Client: How does a nanobody grip a patch that mixes acidic side chains, polar amides and exposed backbone? My target is a helix-turn-helix transcriptional regulator from Luteibacter.

The target sequence: MPKRQTGTASIHSEEYKAFCGFLAETRVAQGITQVELARRLGVSQPYISHVEKGDVRVDPIQLIRWLEQCEVDPSEWLVQLYARVQRIKPGRRLR

The starting nanobody: EVQLVESGGGVVQPGGSLRLSCVASRITFSRHSFAWYRQTPGNQRDWLATISYRGRENYADSVKGRFTVSRDNAKNTVYLQMNSLRPEDTALYYCRDQRDGYWGQGTLVTVSS

Folding the sequences together gives this model.
Amino acid sequence: MPKRQTGTASIHSEEYKAFCGFLAETRVAQGITQVELARRLGVSQPYISHVEKGDVRVDPIQLIRWLEQCEVDPSEWLVQLYARVQRIKPGRRLR
Amino acid sequence: EVQLVESGGGVVQPGGSLRLSCVASRITFSRHSFAWYRQTPGNQRDWLATISYRGRENYADSVKGRFTVSRDNAKNTVYLQMNSLRPEDTALYYCRDQRDGYWGQGTLVTVSS
Repeated sequence: MPKRQTGTASIHSEEYKAFCGFLAETRVAQGITQVELARRLGVSQPYISHVEKGDVRVDPIQLIRWLEQCEVDPSEWLVQLYARVQRIKPGRRLR
Repeated sequence: EVQLVESGGGVVQPGGSLRLSCVASRITFSRHSFAWYRQTPGNQRDWLATISYRGRENYADSVKGRFTVSRDNAKNTVYLQMNSLRPEDTALYYCRDQRDGYWGQGTLVTVSS
């Protein structure tokens, strides 16, 4: 059977892409390369790339560490993420 | 509404120095990171330096050692000290609020040989 995007699955996929894009934007805006962020987090540069592309998920604690190493307040960042997610209209993505 | 106003641009000879200022209003300044960019006609804005809300500085390789970003939270002001200026530093210089993405209007720097 061909895989079908459901409304719930589509919303999570697009919202998660927005999250990953915002992570990458945050790092770039702070002037931090993927190599340098990897060094700060004690991980490989490919791991950073995979997370930013949405290939590897981060848990909430990893997200906090990530944002702290980007020199960004995690609480303020989450406010901005929420606003970005709210701009994704449910009817377009939910099936 | 957030406003960012750059100042301090002007005409200088090669090897000279300028200090740019960016005054921010209507934000909780101490909680925001700020950056300097520059733009020449027909090109994208180039990132130069960022100062985080905790004061950590990051620089593009093209300006490392010549430019210094700093902040004064009491004055809601970000600075860019530019030393050893070269003709290729001629550009419109912008301040950006890295938290919310607001831009100033820019201040022109001309380095004339």

Consultant: Charged and polar groups give up water at an interface, so they generally need well-placed partners. Every structure and outcome here is computed, and none is measured. Numbering runs sequentially along each chain, without an antibody scheme. Each trial is compared with the incumbent, the best design so far.

Client: Binder Ser52 in CDR2 rests against target Glu71, and Arg96 in CDR3 grazes target Ala29. Rate Ser52Arg with Arg96Val: helps, hurts or neutral?

Consultant: Hurts badly, by prediction. No reliable pose emerges, so new contacts are unknown. Arginine could pair with glutamate, but may be too large for serine's place.

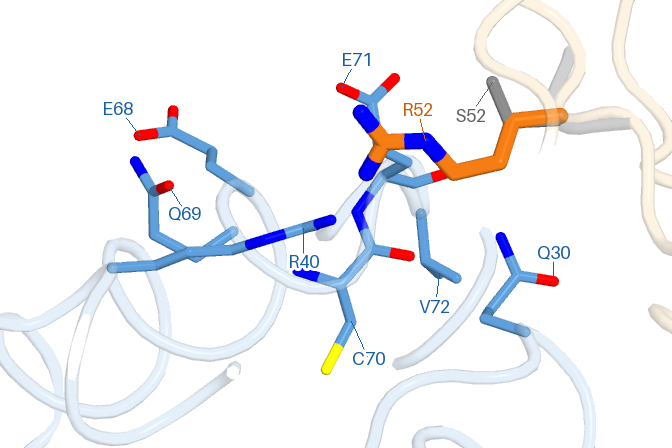
Ser52Arg overlaid on the incumbent's pose near target Gln30 and Glu71, with the old side chain gray, the new one orange and target residues blue. In every panel, a dashed line is a polar contact in that particular model; the text follows the consensus of the predictions, so the two can differ.

Client: Binder Tyr53 in CDR2 lies across target Glu71, Val72 and Asp73. Arg99 in CDR3 forms a salt bridge with target Glu76, and its backbone hydrogen-bonds to Gln80. Would Tyr53Leu with Arg99Trp disrupt binding?

Consultant: Yes, predicted binding is severely disrupted, with no dependable placement. Losing tyrosine's broad face or putting a bulky ring beside Glu76 could each be responsible.

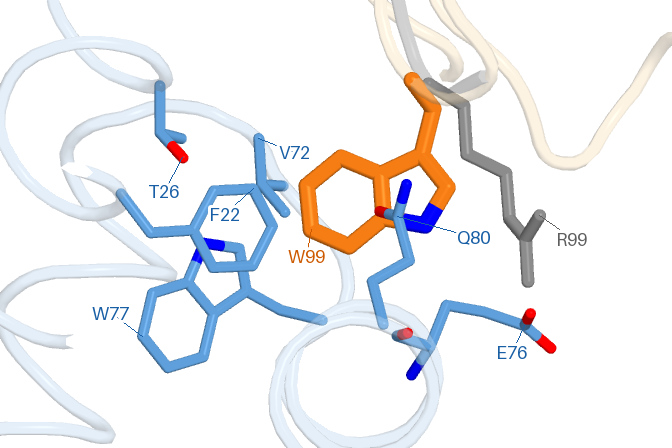
Arg99Trp overlaid on the incumbent's pose near target Glu76, Trp77 and Gln80.

Client: Binder Arg54 in CDR2 brushes target Glu71, while Gln98 in CDR3 hydrogen-bonds to the backbone of target Ala29. What happens with Arg54Ser and Gln98Gly?

Consultant: Predicted binding falls sharply, and the pose is uncertain. Glycine has no side chain to reach Ala29 and may loosen the loop.

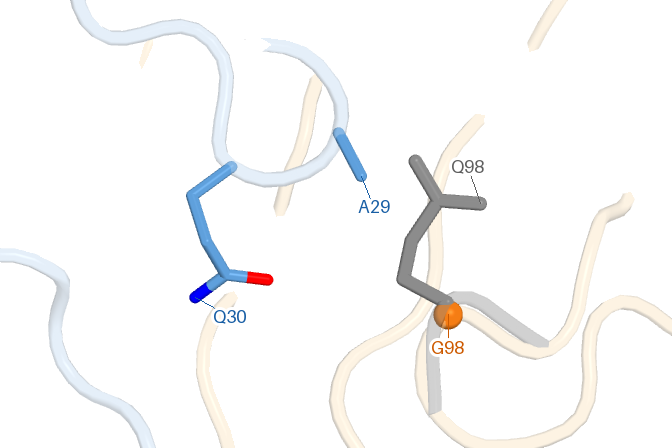
Gln98Gly overlaid on the incumbent's pose near target Ala29 and Gln30.

Client: Binder Arg31 in CDR1 forms salt bridges with target Asp73 and Glu76. Arg56 in CDR2 pairs with target Glu71 but sits near the like charges of Arg39 and Arg40. Claim: Arg31His with Arg56Glu binds better. Agree or disagree?

Consultant: Disagree; it is predicted to bind far worse, without a credible pose. Glutamate might suit the target's arginines yet repel Glu71, and mostly neutral histidine is a weak substitute beside two acids.

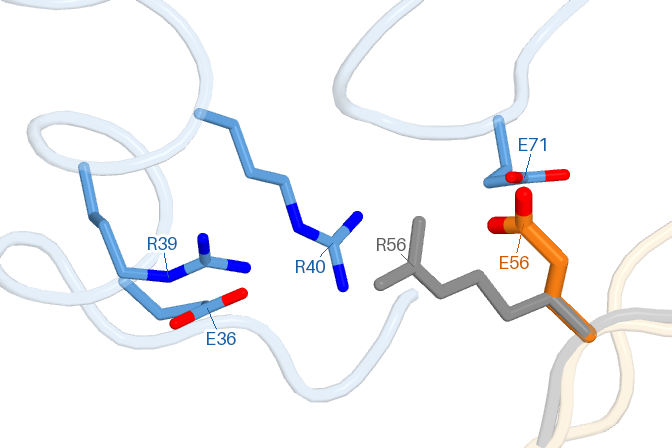
Arg56Glu overlaid on the incumbent's pose near target Arg39, Arg40 and Glu71.

Client: Take Arg56 again, paired with Glu71, and binder Asp100 in CDR3, which skims target Gln80. True or false: Arg56Val with Asp100Asn would outperform the incumbent.

Consultant: False, it is expected to underperform greatly, and its docking is unresolved. Valine removes the charge conflict but offers Glu71 no polar partner, which may matter.

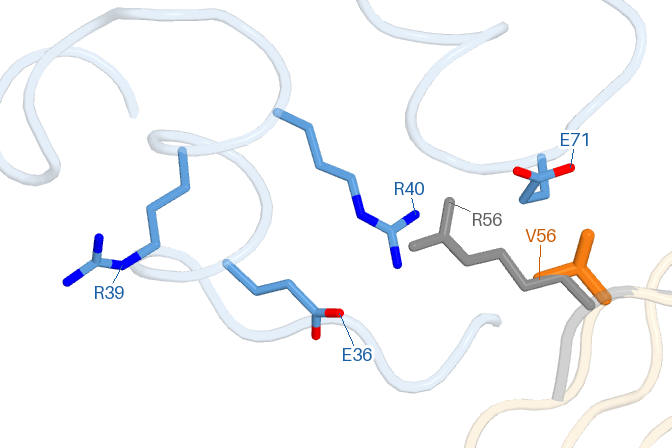
Arg56Val with target Glu36, Arg39, Arg40 and Glu71.

Client: Binder Thr50 in CDR2 touches target Gln30 and, like Gln98, hydrogen-bonds to Ala29's backbone. Up, down or flat for Thr50Ile with Gln98Arg?

Consultant: Far down in the prediction, with no trustworthy pose. Isoleucine lacks threonine's hydroxyl and arginine is longer than glutamine, so both bonds may be compromised.

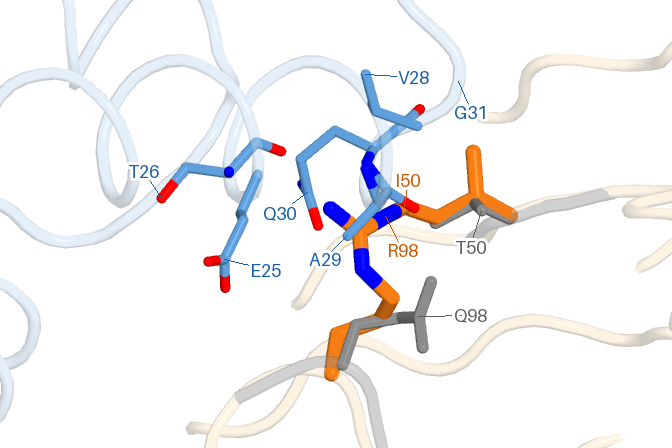
Gln98Arg and Thr50Ile overlaid on the incumbent's pose near target Ala29, Gln30 and Gly31.

Client: Binder Asn58 in CDR2 hydrogen-bonds to target Gln30's backbone and touches Gly31, while Arg99 pairs with Glu76. How do you rate Asn58Phe with Arg99Asn?

Consultant: The pair hurts predicted binding greatly, leaving the placement unclear. Phenylalanine cannot replace the amide's hydrogen bond, though this trial cannot apportion blame.

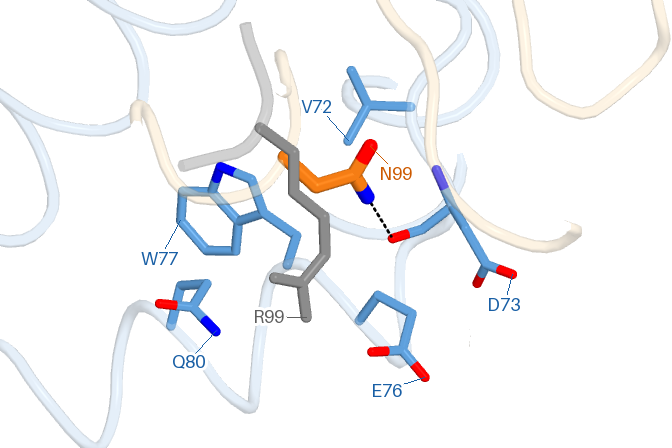
Arg99Asn with target Asp73, Glu76, Trp77 and Gln80.

Client: Binder Arg31 bridges target Asp73 and Glu76, and Arg54 just reaches Glu71. Would Arg31Tyr with Arg54Gly disrupt binding?

Consultant: Yes, heavily, according to the prediction, which settles on no pose. Removing two positive charges facing an acidic surface is a plausible cause.

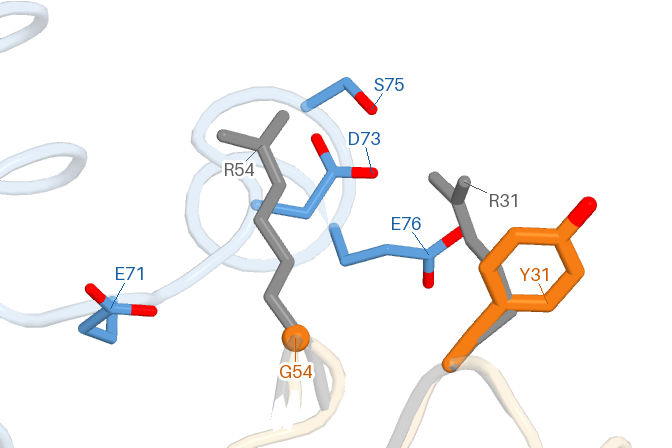
Arg31Tyr and Arg54Gly overlaid on the incumbent's pose near target Glu71, Asp73 and Glu76.

Client: Binder Ser33 in CDR1 hydrogen-bonds to target Gln30, and Asp100 lightly meets Gln80. What happens in the Ser33Val, Asp100Glu variant?

Consultant: Binding likely drops steeply, and the modelled arrangement is unreliable. Valine's branched shape may fit poorly, or the longer glutamate may bring its charge nearer the target's acids.

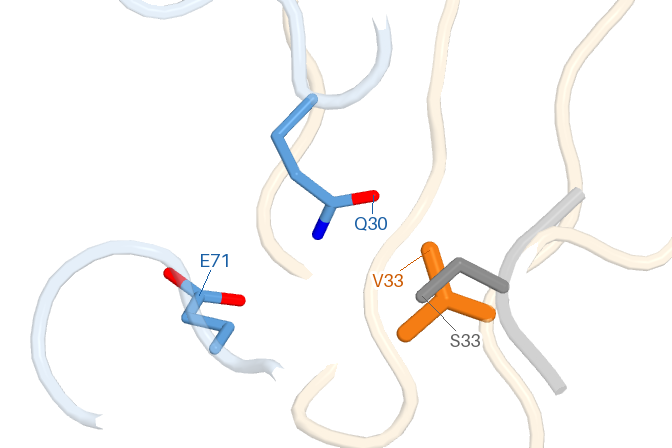
Ser33Val with target Gln30 and Glu71.

Client: I claim that Arg31Ile with Asp100Glu, replacing the partner of target Asp73 and Glu76 and the slight contact with Gln80, binds better. Do you agree?

Consultant: I disagree; predicted binding is much worse, with no clear pose. Isoleucine cannot form salt bridges, but Asp100Glu appears in the previous loss too, so either could contribute.

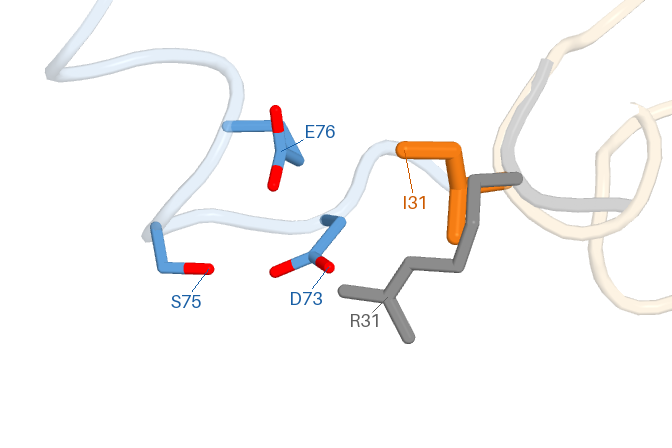
Arg31Ile with target Asp73, Ser75 and Glu76.

Client: True or false: Arg31His with Gln98Arg, changing the binder's links to those two acids and to target Ala29, would beat the incumbent.

Consultant: False, it is predicted to fall far short and finds no convincing position. Disturbing two polar anchors at once may be too costly.

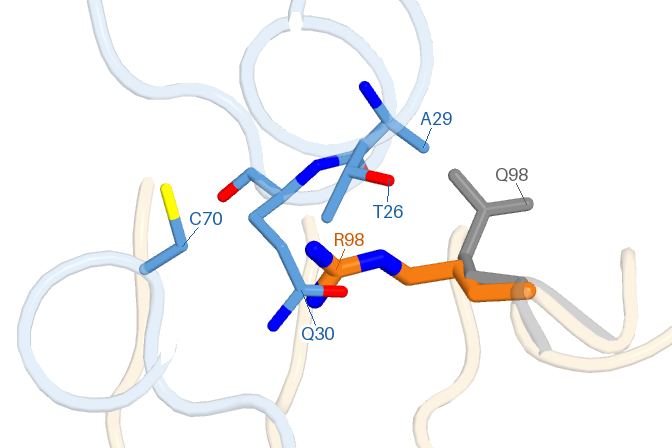
Gln98Arg overlaid on the incumbent's pose near target Thr26, Ala29 and Gln30.

Client: Binder Arg31 pairs with target Asp73 and Glu76, and Arg56 with Glu71, close to Arg39 and Arg40. Up, down or flat for Arg31Lys with Arg56His?

Consultant: Up, by prediction, and this becomes the incumbent. Lys31 keeps the salt bridge to Asp73 but not to Glu76. His56 rests on Glu71, with neither the salt bridge nor the charge conflict. Lysine stays positive, unlike the other replacements at 31, while histidine may ease repulsion and still offer a polar surface. Neither mutation can take sole credit.

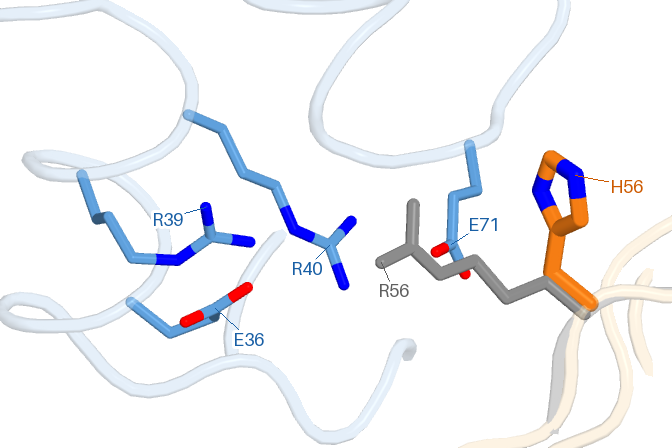
Arg56His with target Glu36, Arg39, Arg40 and Glu71.

Client: Now with Lys31 and His56 in place, binder Tyr53 covers target Glu71, Val72 and Asp73, and Asp100 grazes Gln80. Does Tyr53Trp with Asp100Leu help or hurt?

Consultant: It hurts predicted binding badly. Trp53 hydrogen-bonds to Glu71's backbone and lies against Val72 and Asp73, while Leu100 only brushes Gln80. These contacts do not explain the loss.

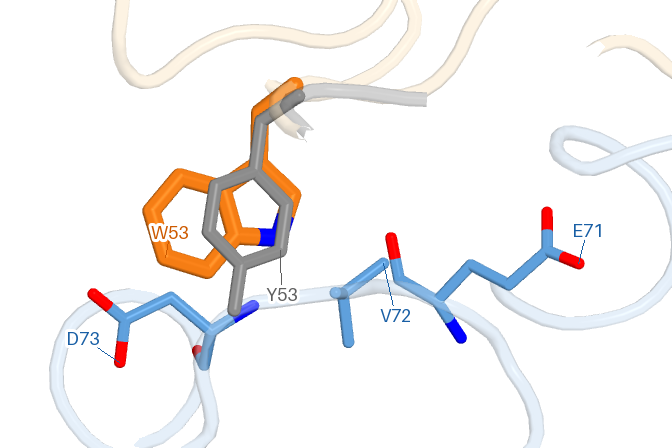
Tyr53Trp with target Glu71, Val72 and Asp73.

Client: Binder Ser52 sits against target Glu71, and Arg96 scarcely reaches Ala29. Would Ser52Ile with Arg96Gln disrupt binding?

Consultant: Yes, the predicted disruption is large and the pose doubtful. Position 52 may lack room, although both trials enlarging it also remove Arg96.

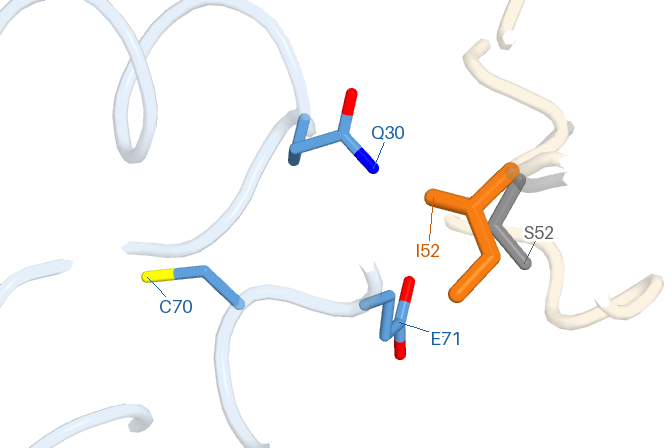
Ser52Ile overlaid on the incumbent's pose near target Gln30, Cys70 and Glu71.

Client: Binder Gln98 bonds to target Ala29's backbone, and Arg99 engages Glu76 and Gln80. What happens with Gln98Arg and Arg99Phe?

Consultant: Expected binding plunges, with no secure placement. Shifting the arginine along the loop may sacrifice the bond to Ala29 while leaving Glu76 facing a nonpolar ring.

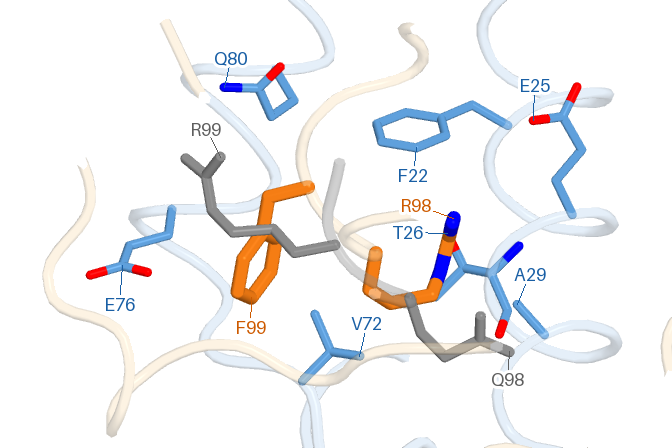
Arg99Phe and Gln98Arg with target Ala29, Glu76 and Gln80.

Client: Claim: Ser52Asn with Asp100Glu, lengthening the binder side chains beside target Glu71 and Gln80, gives a better binder. Agree?

Consultant: No, it is modelled as far worse, and its pose is undetermined. This fits a cramped position 52 even with Arg96 retained, but Asp100Glu again clouds the inference.

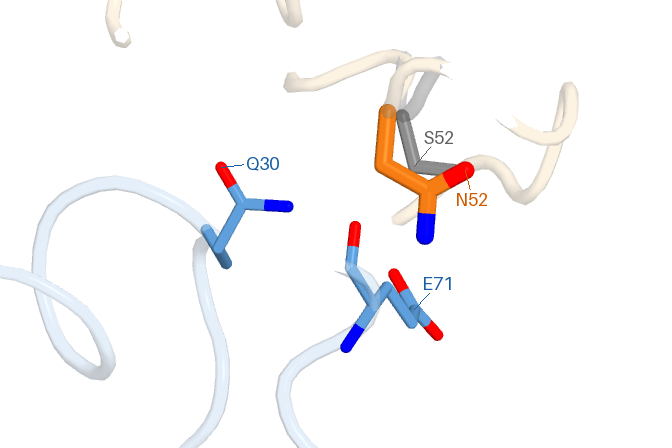
Ser52Asn overlaid on the incumbent's pose near target Gln30 and Glu71.

Client: Binder Ser33 hydrogen-bonds to target Gln30, while Arg99 holds Glu76 and Gln80. True or false: Ser33Pro with Arg99Asn would outperform the incumbent.

Consultant: True, it is predicted to bind better and becomes the incumbent. Pro33 nestles against Gln30, and Asn99 touches Glu76 and hydrogen-bonds to its backbone. Binder His32 in CDR1, though unchanged, now contacts and hydrogen-bonds to Glu76 too. Proline may brace the loop in a way valine cannot, while the shorter asparagine may make room for His32. Arg99Asn also appears in the loss with Asn58Phe, so its value may depend on context.

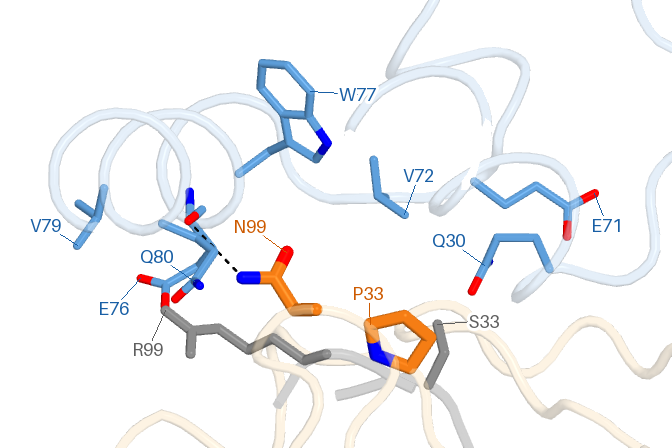
Arg99Asn and Ser33Pro with target Gln30, Glu76 and Gln80.

Client: Carrying Pro33 and Asn99 forward too, binder Tyr53 spans target Glu71 to Asp73, and Asn99 bonds to Glu76's backbone. Up, down or flat for Tyr53Phe with Asn99Ser?

Consultant: Far down, as computed. Phe53 touches the same residues as tyrosine, whereas Ser99 loses Glu76 and merely skims Gln80. That suggests serine is too short, though the missing tyrosine hydroxyl could also matter.

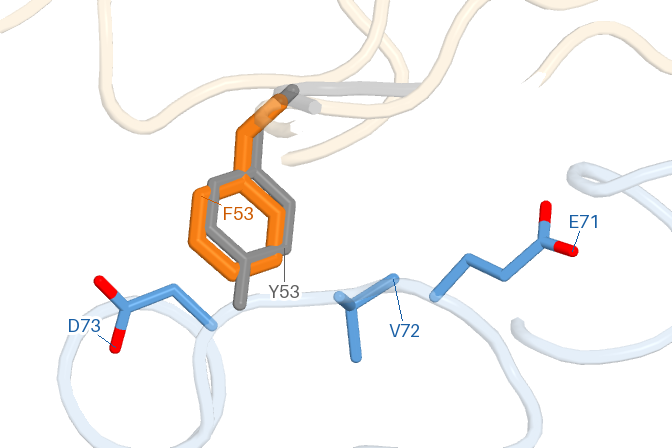
Tyr53Phe with target Glu71, Val72 and Asp73.

Client: Binder Thr28 in CDR1 leans on target Glu76, and His32 hydrogen-bonds to it. Rate Thr28Ile with His32Val.

Consultant: It hurts greatly in the prediction, which yields no firm pose. Two hydrocarbon side chains probably leave that carboxylate short of polar partners.

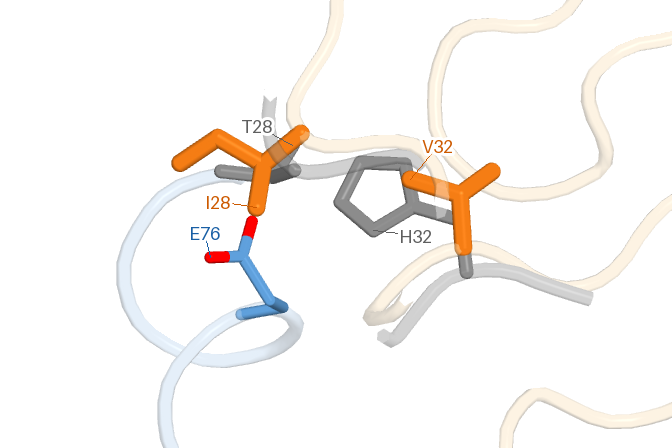
His32Val and Thr28Ile overlaid on the incumbent's pose near target Glu76.

Client: Which design is best overall?

Consultant: The one carrying Arg31Lys, Ser33Pro, Arg56His and Arg99Asn. It is predicted to bind far better than the start, with moderate confidence in its interface.

Its sequence: EVQLVESGGGVVQPGGSLRLSCVASRITFSKHPFAWYRQTPGNQRDWLATISYRGHENYADSVKGRFTVSRDNAKNTVYLQMNSLRPEDTALYYCRDQNDGYWGQGTLVTVSS

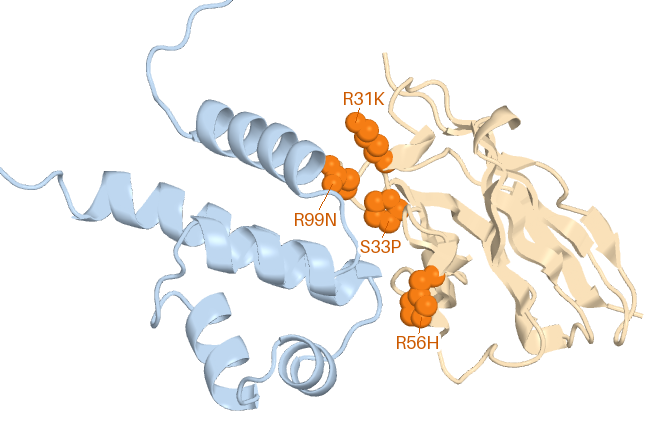
The whole final complex, with the target pale blue, the binder pale orange and side chains that differ from the start as orange spheres.

Client: What does this target want from a binder?

Consultant: The predictions favor close polar contacts in three areas, with the caveat that every mutation comes paired with another. At target Ala29 to Gly31, they favor hydrogen bonds to the backbone from binder Thr50, Asn58 and Gln98, with Pro33 and framework Trp47 supplying surface contact. Along target Glu71 to Asp73, they favor a small residue at binder 52, tyrosine at 53 and histidine at 56, near the target's arginines.

Around target Glu76, they favor binder Thr28, hydrogen bonds from His32 and Asn99, and a positive residue at 31, with Asp100 against Gln80. Lys31 touches Asp73 and Glu76 in the final model without a salt bridge, so that pairing appears dispensable. The predictions disfavor enlarging 52, aromatic rings at 99, arginine at 98, glutamate at 56 or 100, and hydrocarbon replacements for the side chains that bond to the target's backbone or to Glu76.